Our target was a plasmid stabilization system protein from the Bacteroidota/Chlorobiota group, with this sequence: MNFSIVWSEFAESQLDEIYDYYCGEVGKEFAAKFVKGIINEPNKLLTTPFIGQEEELLKGRKIQYRYLVYKNYKLIYSVDLDNGLIRIADVFDTRQNPPKIRRNK

Our starting binder was this nanobody, numbered sequentially along its chain: DVQLVESGGGLVQAGGSLRLSCAASGFLLVVYDMYWGRQAPGKGREWVSGITGIGGTTYYADSVKGRFTISRDNAKNTLYLQMNNLKPEDTALYYCARARIGYGEPAYWGQGTQVTVSS

Predicted structure:
């Protein structure tokens, strides 16, 4: 089965926040490289869509969510077999929360 | 809210140049694939040029290669189209567009800016 990867609007907004965070913390070149890494990480799912671990904190929902890990981020995704889609739902900071560091600015 | 606002169109003689701008708001332009398209009176829409988000790889339709240059200023969150050696057949409404990540076609468009090239 041939899969395509699509990103939710919410996941896109998280990429924008991550880019801005690393621009402030490190610089534009690092931020671009880091976000590119996140965008490319799901490509491994095109051949092995169920390789990610089940997300235990989202158990009980109608959709089964899984995740991949890139650095300190979880890429939360689901597999839509009926449409041949891998849907990226969220990019979640697991250990560091860059917006927390900057939330009172 | 995602918003795209084009400017820089106008009337120009054949052989002349124009630079179009597309001011983006509600998203960081550098993250997404961006496009310029055009629509001549009485004709269908035509893809003109694109630039990938991260990486910034540029692409052009054969009809504009060597004459048009797509670029962006990420600090200003603005996309540009430099149009040189303009021809009457370049007359069209020019619009910029943004794709969603992973979707094969644009999801957001601006209203466009008119370019008219007189002979």
């Amino acid at each position: 089965m041939n899969f395509s990867i699509v990103w939710s609007e919410f996941a896109e907004s998280q990429l924008d926040e991550i880019y801005d965070y690393y621009c402030g913390e490190v610089g534009k070149e690092f931020a671009a490289k880091f976000v590119k890494g996140i965008i490319n990480e799901p490509n491994k799912l095109l051949t092995t869509p169920f390789i990610g671990q089940e997300e235990e904190l989202l158990k009980g929902r109608k959709i089964q969510y899984r995740y991949l890990v890139y650095k300190n981020y979880k890429l939360i995704y689901s597999v839509d077999l009926d449409n041949g889609l891998i849907r990226i739902a969220d990019v979640f900071d697991t250990r560091q929360n860059p917006p927390k560091i900057r939330r009172n600015k | 809210d995602v918003q795209l606002v084009e400017s820089g169109g106008g009337l120009v003689q054949a052989g002349g140049s124009l630079r179009l701008s597309c001011a983006a708001s509600g998203f960081l332009l550098v993250v997404y694939d961006m496009y310029w398209g055009r629509q001549a009176p009485g004709k269908g829409r035509e893809w003109v040029s694109g630039i990938t988000g991260i990486g910034g790889t540029t692409y052009y339709a054969d009809s504009v290669k060597g004459r048009f240059t797509i670029s962006r200023d990420n600090a200003k969150n603005t996309l540009y189209l430099q149009m040189n050696n303009l021809k009457p057949e370049d007359t069209a409404l020019y619009y910029c567009a943004r794709a969603r990540i992973g979707y094969g076609e644009p999801a957001y468009w601006g209203q466009g800016t008119q370019v008219t090239v007189s002979s």

Every structure and binding effect here was computed rather than measured.

We began with R100L, in the binder's CDR3, and its predicted affinity came out far behind that of the parent, meaning the best design so far. The arginine had hydrogen-bonded to the backbone of target W7 and rested against target E12. With leucine, the binder could not be placed reliably. Leucine offers neither a side-chain hydrogen bond nor a positive charge, which probably made it a poor partner for this acidic spot.

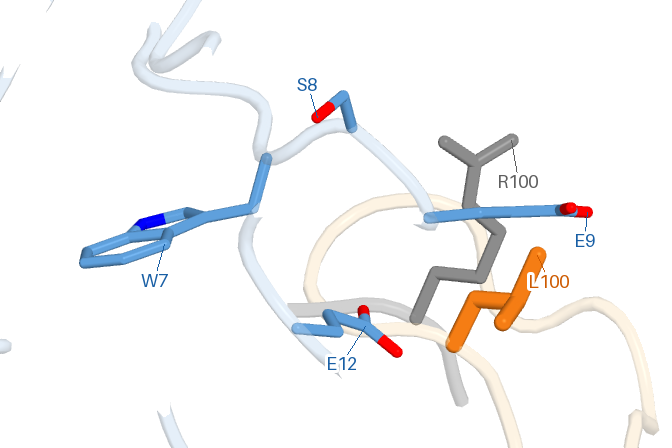
R100L beside target W7, S8, E9 and E12, with the old side chain in gray, the new one in orange and target residues in blue. The close-ups each come from a single predicted structure, whose polar contacts are dashed; the text counts only contacts that most of the models share.

For the variant combining L28K in CDR1 with I101W in CDR3, the computed affinity declined steeply. Binder L28 had lain against target D16 and Y19, while I101 had paired backbone to backbone with target W7 and nestled among W7, E12 and I39. No dependable complex emerged. Either the new charge or the bulky indole could have been responsible, and this variant alone could not separate them.

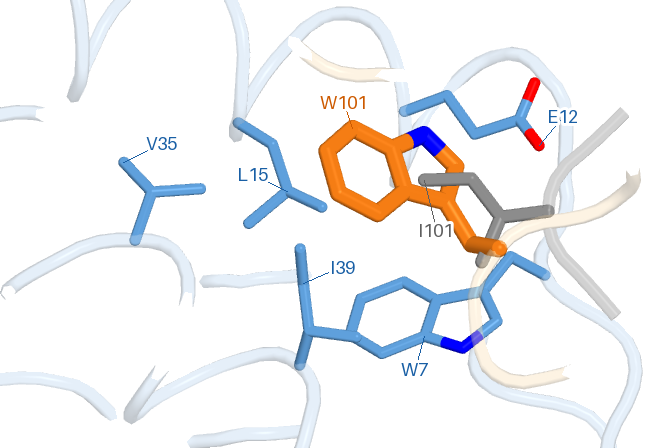
I101W with target W7, E12, L15, V35 and I39.

With F27I and Y103F in place, the binder was predicted to underperform the parent by a wide margin. In CDR1, F27 had only grazed target D16, and in CDR3, Y103 had leaned on target V6. One mutation removed an aromatic ring and the other a hydroxyl, leaving the binding geometry uncertain. Those modest contacts did not explain so large a loss.

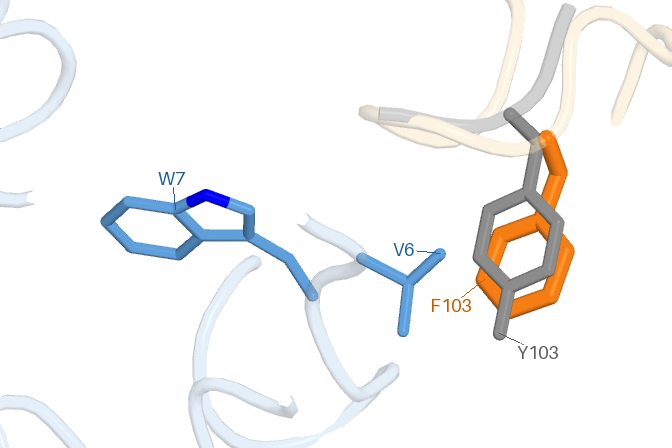
Y103F next to target V6 and W7.

Introduced on its own, L28K had essentially no effect on modelled binding, so the parent stayed. Lysine kept the contacts with target D16 and Y19 and formed a salt bridge with target D20, but the backbone hydrogen bond to D16 disappeared. Gain and loss may have cancelled. This also made I101W the likelier cause of trouble in the earlier pair.

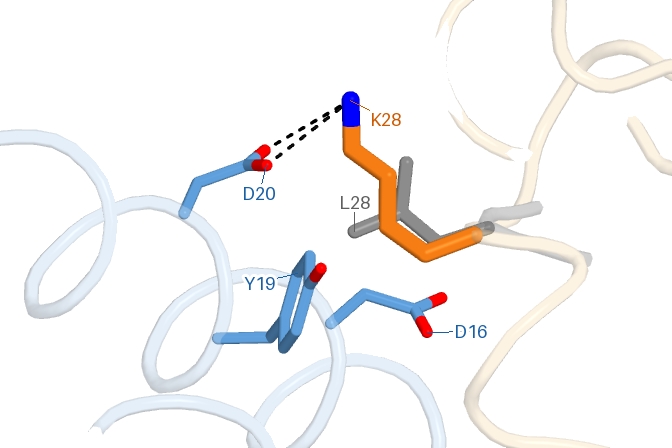
L28K alongside target D16, Y19 and D20.

Carrying I101L, the binder was expected to bind about as before, and the mutation was not kept. Leucine preserved the backbone pairing with target W7 and the packing against W7, E12 and I39, though not the backbone hydrogen bond to E12. The binder shifted, its L28 leaving target D16 for A32 and V35. Position 101 apparently tolerated a different aliphatic shape of the same size.

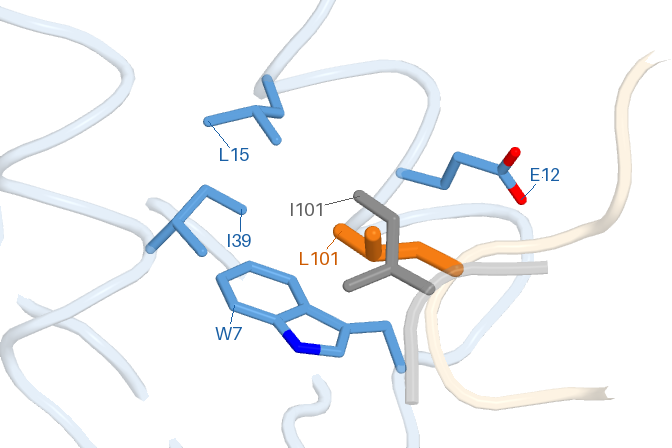
I101L among target W7, E12, L15 and I39.

The predicted affinity of the V30G variant came out ahead of the parent's. This CDR1 valine had touched target Y19, whereas glycine made no lasting contact. Nearby, binder F27 settled against target D16, L28 traded D16 for target A32 and K36, and binder Y32 lost its hydrogen bond to the backbone of target E12. So the benefit was probably indirect, with a flexible glycine letting the loop seat its neighbours differently. This variant became the parent.

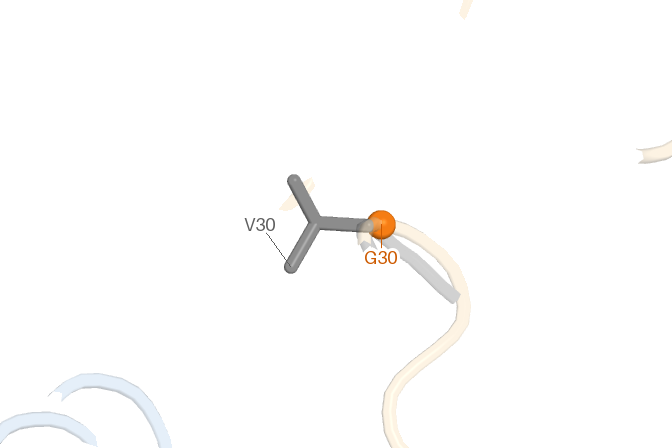
V30G, with the old binder laid onto the new pose and no target residue near enough to draw.

For the I54L variant, in CDR2, the computed affinity improved. Isoleucine had contacted target I39 in this parent, and leucine reached both I39 and K36, although binder V31 let go of target V35. Moving the branch point outward may have fitted the side chain better against I39 and the hydrocarbon stem of the lysine. I54L was carried forward with V30G.

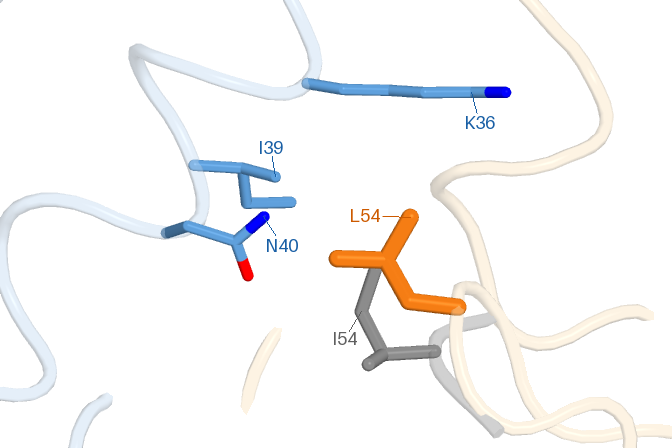
I54L near target K36, I39 and N40.

With R100E in place, the binder fell far short of the parent in predicted binding. Here the arginine had formed salt bridges with target E9 and E12, besides its hydrogen bond to the W7 backbone. The glutamate variant found no convincing position on the target, plausibly because it brought a negative charge up to those same carboxylates.

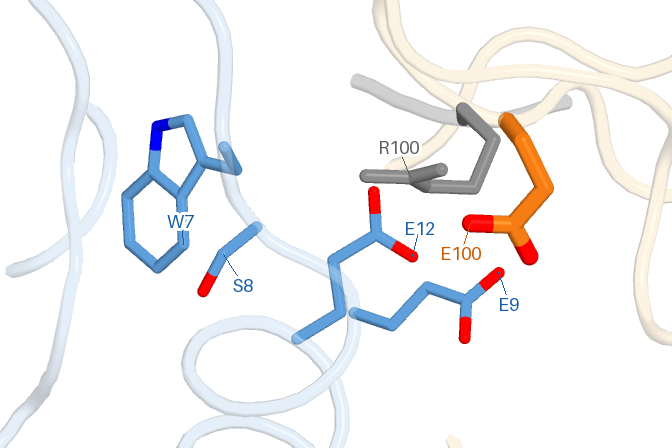
R100E laid onto the parent's pose, with target W7, S8, E9 and E12.

When introduced into this binder, L28I left modelled binding about unchanged, and it was not retained. Leucine had sat against target Y19, A32, V35 and K36. With isoleucine the binder moved, placing this residue on target D16, Y19 and D20, with a backbone hydrogen bond to D16. Binder V31 switched from target I39 to Y19 and binder Y32 regained the E12 backbone, while binder F27 and R98 lost their hold on D16. The two arrangements seemed comparably favorable.

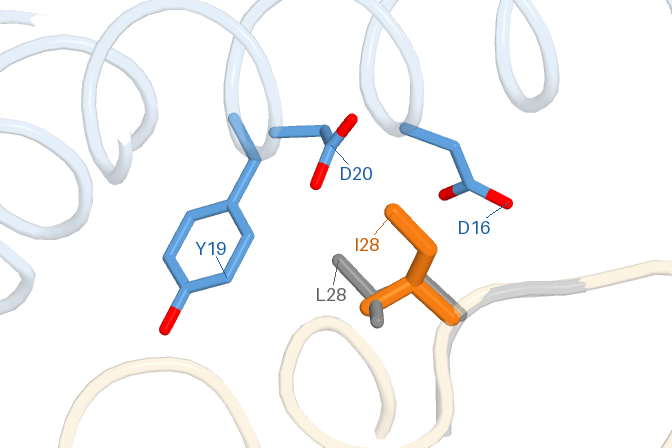
L28I with target D16, Y19 and D20, the old binder laid onto the new pose.

Given R100K and G102F together, the binder was predicted to bind much less readily, and its placement became unreliable. Lysine kept the charge that had paired with target E9 and E12, but lacked arginine's reach and broad hydrogen-bonding group. Phenylalanine added a ring where the CDR3 glycine had just brushed target I5 and V6. Either change could have disturbed the loop.

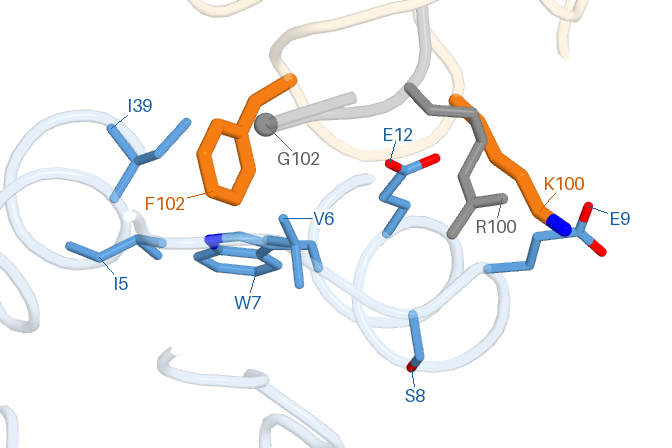
R100K and G102F laid onto the parent's pose, near target residues including I5, V6, W7, E9 and E12.

Set against the parent, the Y32D variant came out far behind in computed affinity. This CDR1 tyrosine had hydrogen-bonded to target D16, and no trustworthy complex was obtained without it. Aspartate is much shorter and negatively charged, so it probably exchanged that bond for repulsion.

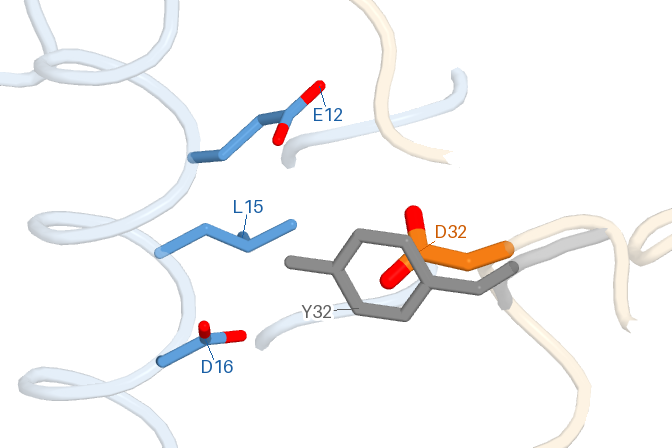
Y32D laid onto the parent's pose, with target E12, L15 and D16.

For the G102I variant, the predicted affinity dropped sharply, with no well-defined binding mode. Glycine's faint contact with target I5 and V6 hardly accounted for that. A branched side chain may have crowded the target strand, or prevented a backbone conformation that CDR3 needed.

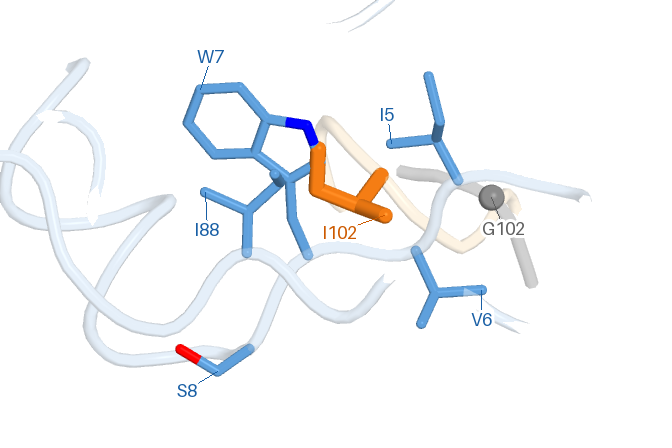
G102I laid onto the parent's pose, with target I5, V6, W7, S8 and I88.

With G102M in place, the binder was again computed to do far worse than the parent, and could not be positioned with confidence. Methionine is unbranched and flexible, so branching alone was unlikely to be the problem beside target I5 and V6. The simpler reading, consistent with the phenylalanine pair too, was that this position needed glycine's small size or backbone freedom.

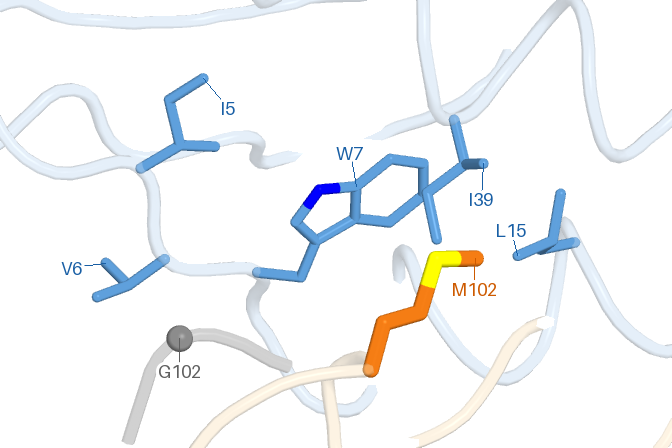
G102M laid onto the parent's pose, with target I5, V6, W7, L15 and I39.

Introducing Y32I severely impaired predicted binding and left the complex unresolved. Isoleucine had no hydroxyl to maintain the hydrogen bond to target D16. Since a neutral replacement fared poorly as well as an acidic one, the loss of tyrosine's long ring and hydrogen-bond donor was probably the common cause.

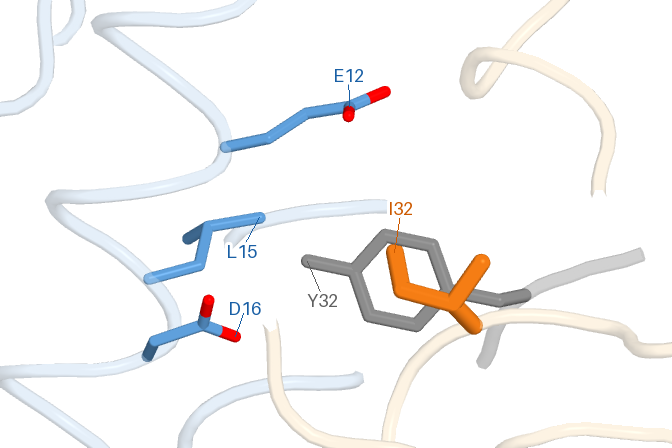
Y32I beside target E12, L15 and D16.

Bearing L28K, now on top of V30G and I54L, the binder was expected to bind far less readily. Leucine's packing against target Y19, A32, V35 and K36 gave way to contacts with D16 and D20, including a backbone hydrogen bond and a salt bridge, respectively. The binder shifted much as it had with L28I. Remember that this mutation had been neutral in the starting design, where lysine still touched target Y19. Here it did not, and the salt bridge perhaps could not repay the greater loss of packing.

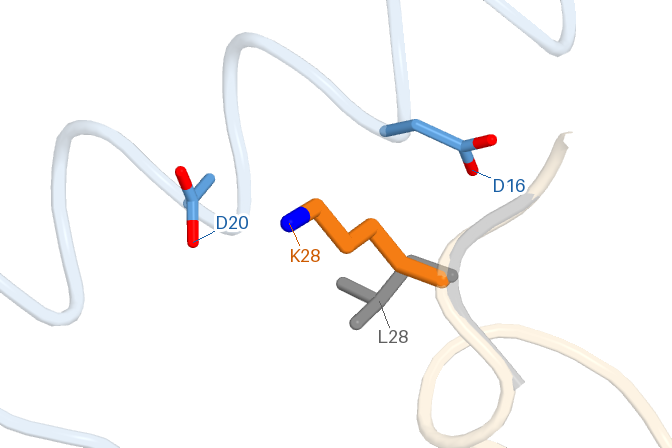
L28K with target D16 and D20, the old binder laid onto the new pose.

The modelled affinity of the variant with L28T and Y103Q came out ahead of the parent's, and both mutations were kept. Threonine left target A32, V35 and K36 but held on to Y19, and hydrogen-bonded to D20 and, through its backbone, to D16. Glutamine only skimmed target V6, giving up tyrosine's packing there and its hydrogen bond to target R87. The binder shifted, with the same exchanges elsewhere as for L28I. A small hydroxyl-bearing residue may have suited the target's aspartates, but neither mutation was tested alone, so neither could take the credit.

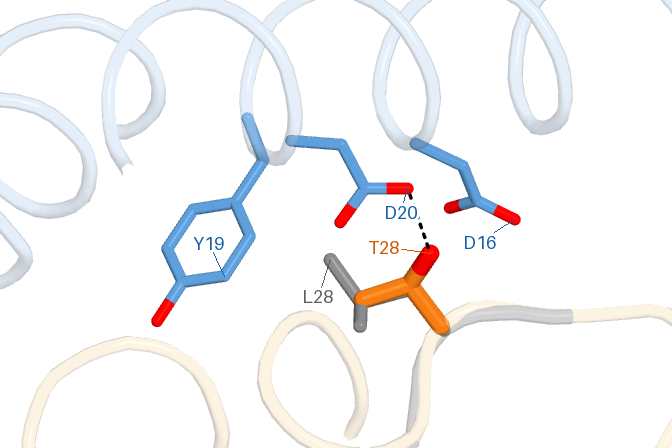
L28T with target D16, Y19 and D20, the old binder laid onto the new pose.

That gave us the best design overall, carrying L28T, V30G, I54L and Y103Q. Its interface was modelled with confidence, and its predicted binding was far better than at the start.

Its sequence was: DVQLVESGGGLVQAGGSLRLSCAASGFTLGVYDMYWGRQAPGKGREWVSGITGLGGTTYYADSVKGRFTISRDNAKNTLYLQMNNLKPEDTALYYCARARIGQGEPAYWGQGTQVTVSS

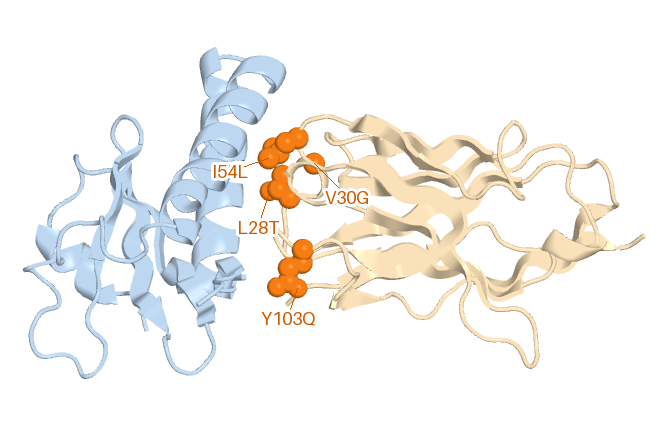
The whole final complex, with the target in pale blue, the binder in pale orange and side chains that differ from the start as orange spheres.

So what did this target want from a binder? The predictions favored positive charges and hydrogen-bond donors along its acidic helix. In the final design, binder R98 and R100 formed salt bridges with target E12, while binder Y108, Y32 and T28 hydrogen-bonded to target E9, D16 and D20, respectively. R100 also held the backbone of target W7.

Beside those polar contacts, the predictions favored aliphatic side chains: isoleucine or leucine at binder position 101 against target W7 and I39, and leucine at 54, which ended up against target Y19, A32, V35 and K36. Glycine was preferred to valine at binder position 30. Position 28 accepted several side chains when contact with target Y19 survived, and did best as threonine paired with glutamine at 103.

What the predictions argued against was replacing binder R100 or Y32, aiming acidic residues at the acidic helix, adding bulk at 102 or probably at 101, and combining F27I with Y103F. They also cautioned against assuming that a mutation tolerated in one parent, as L28K was, would be tolerated in another.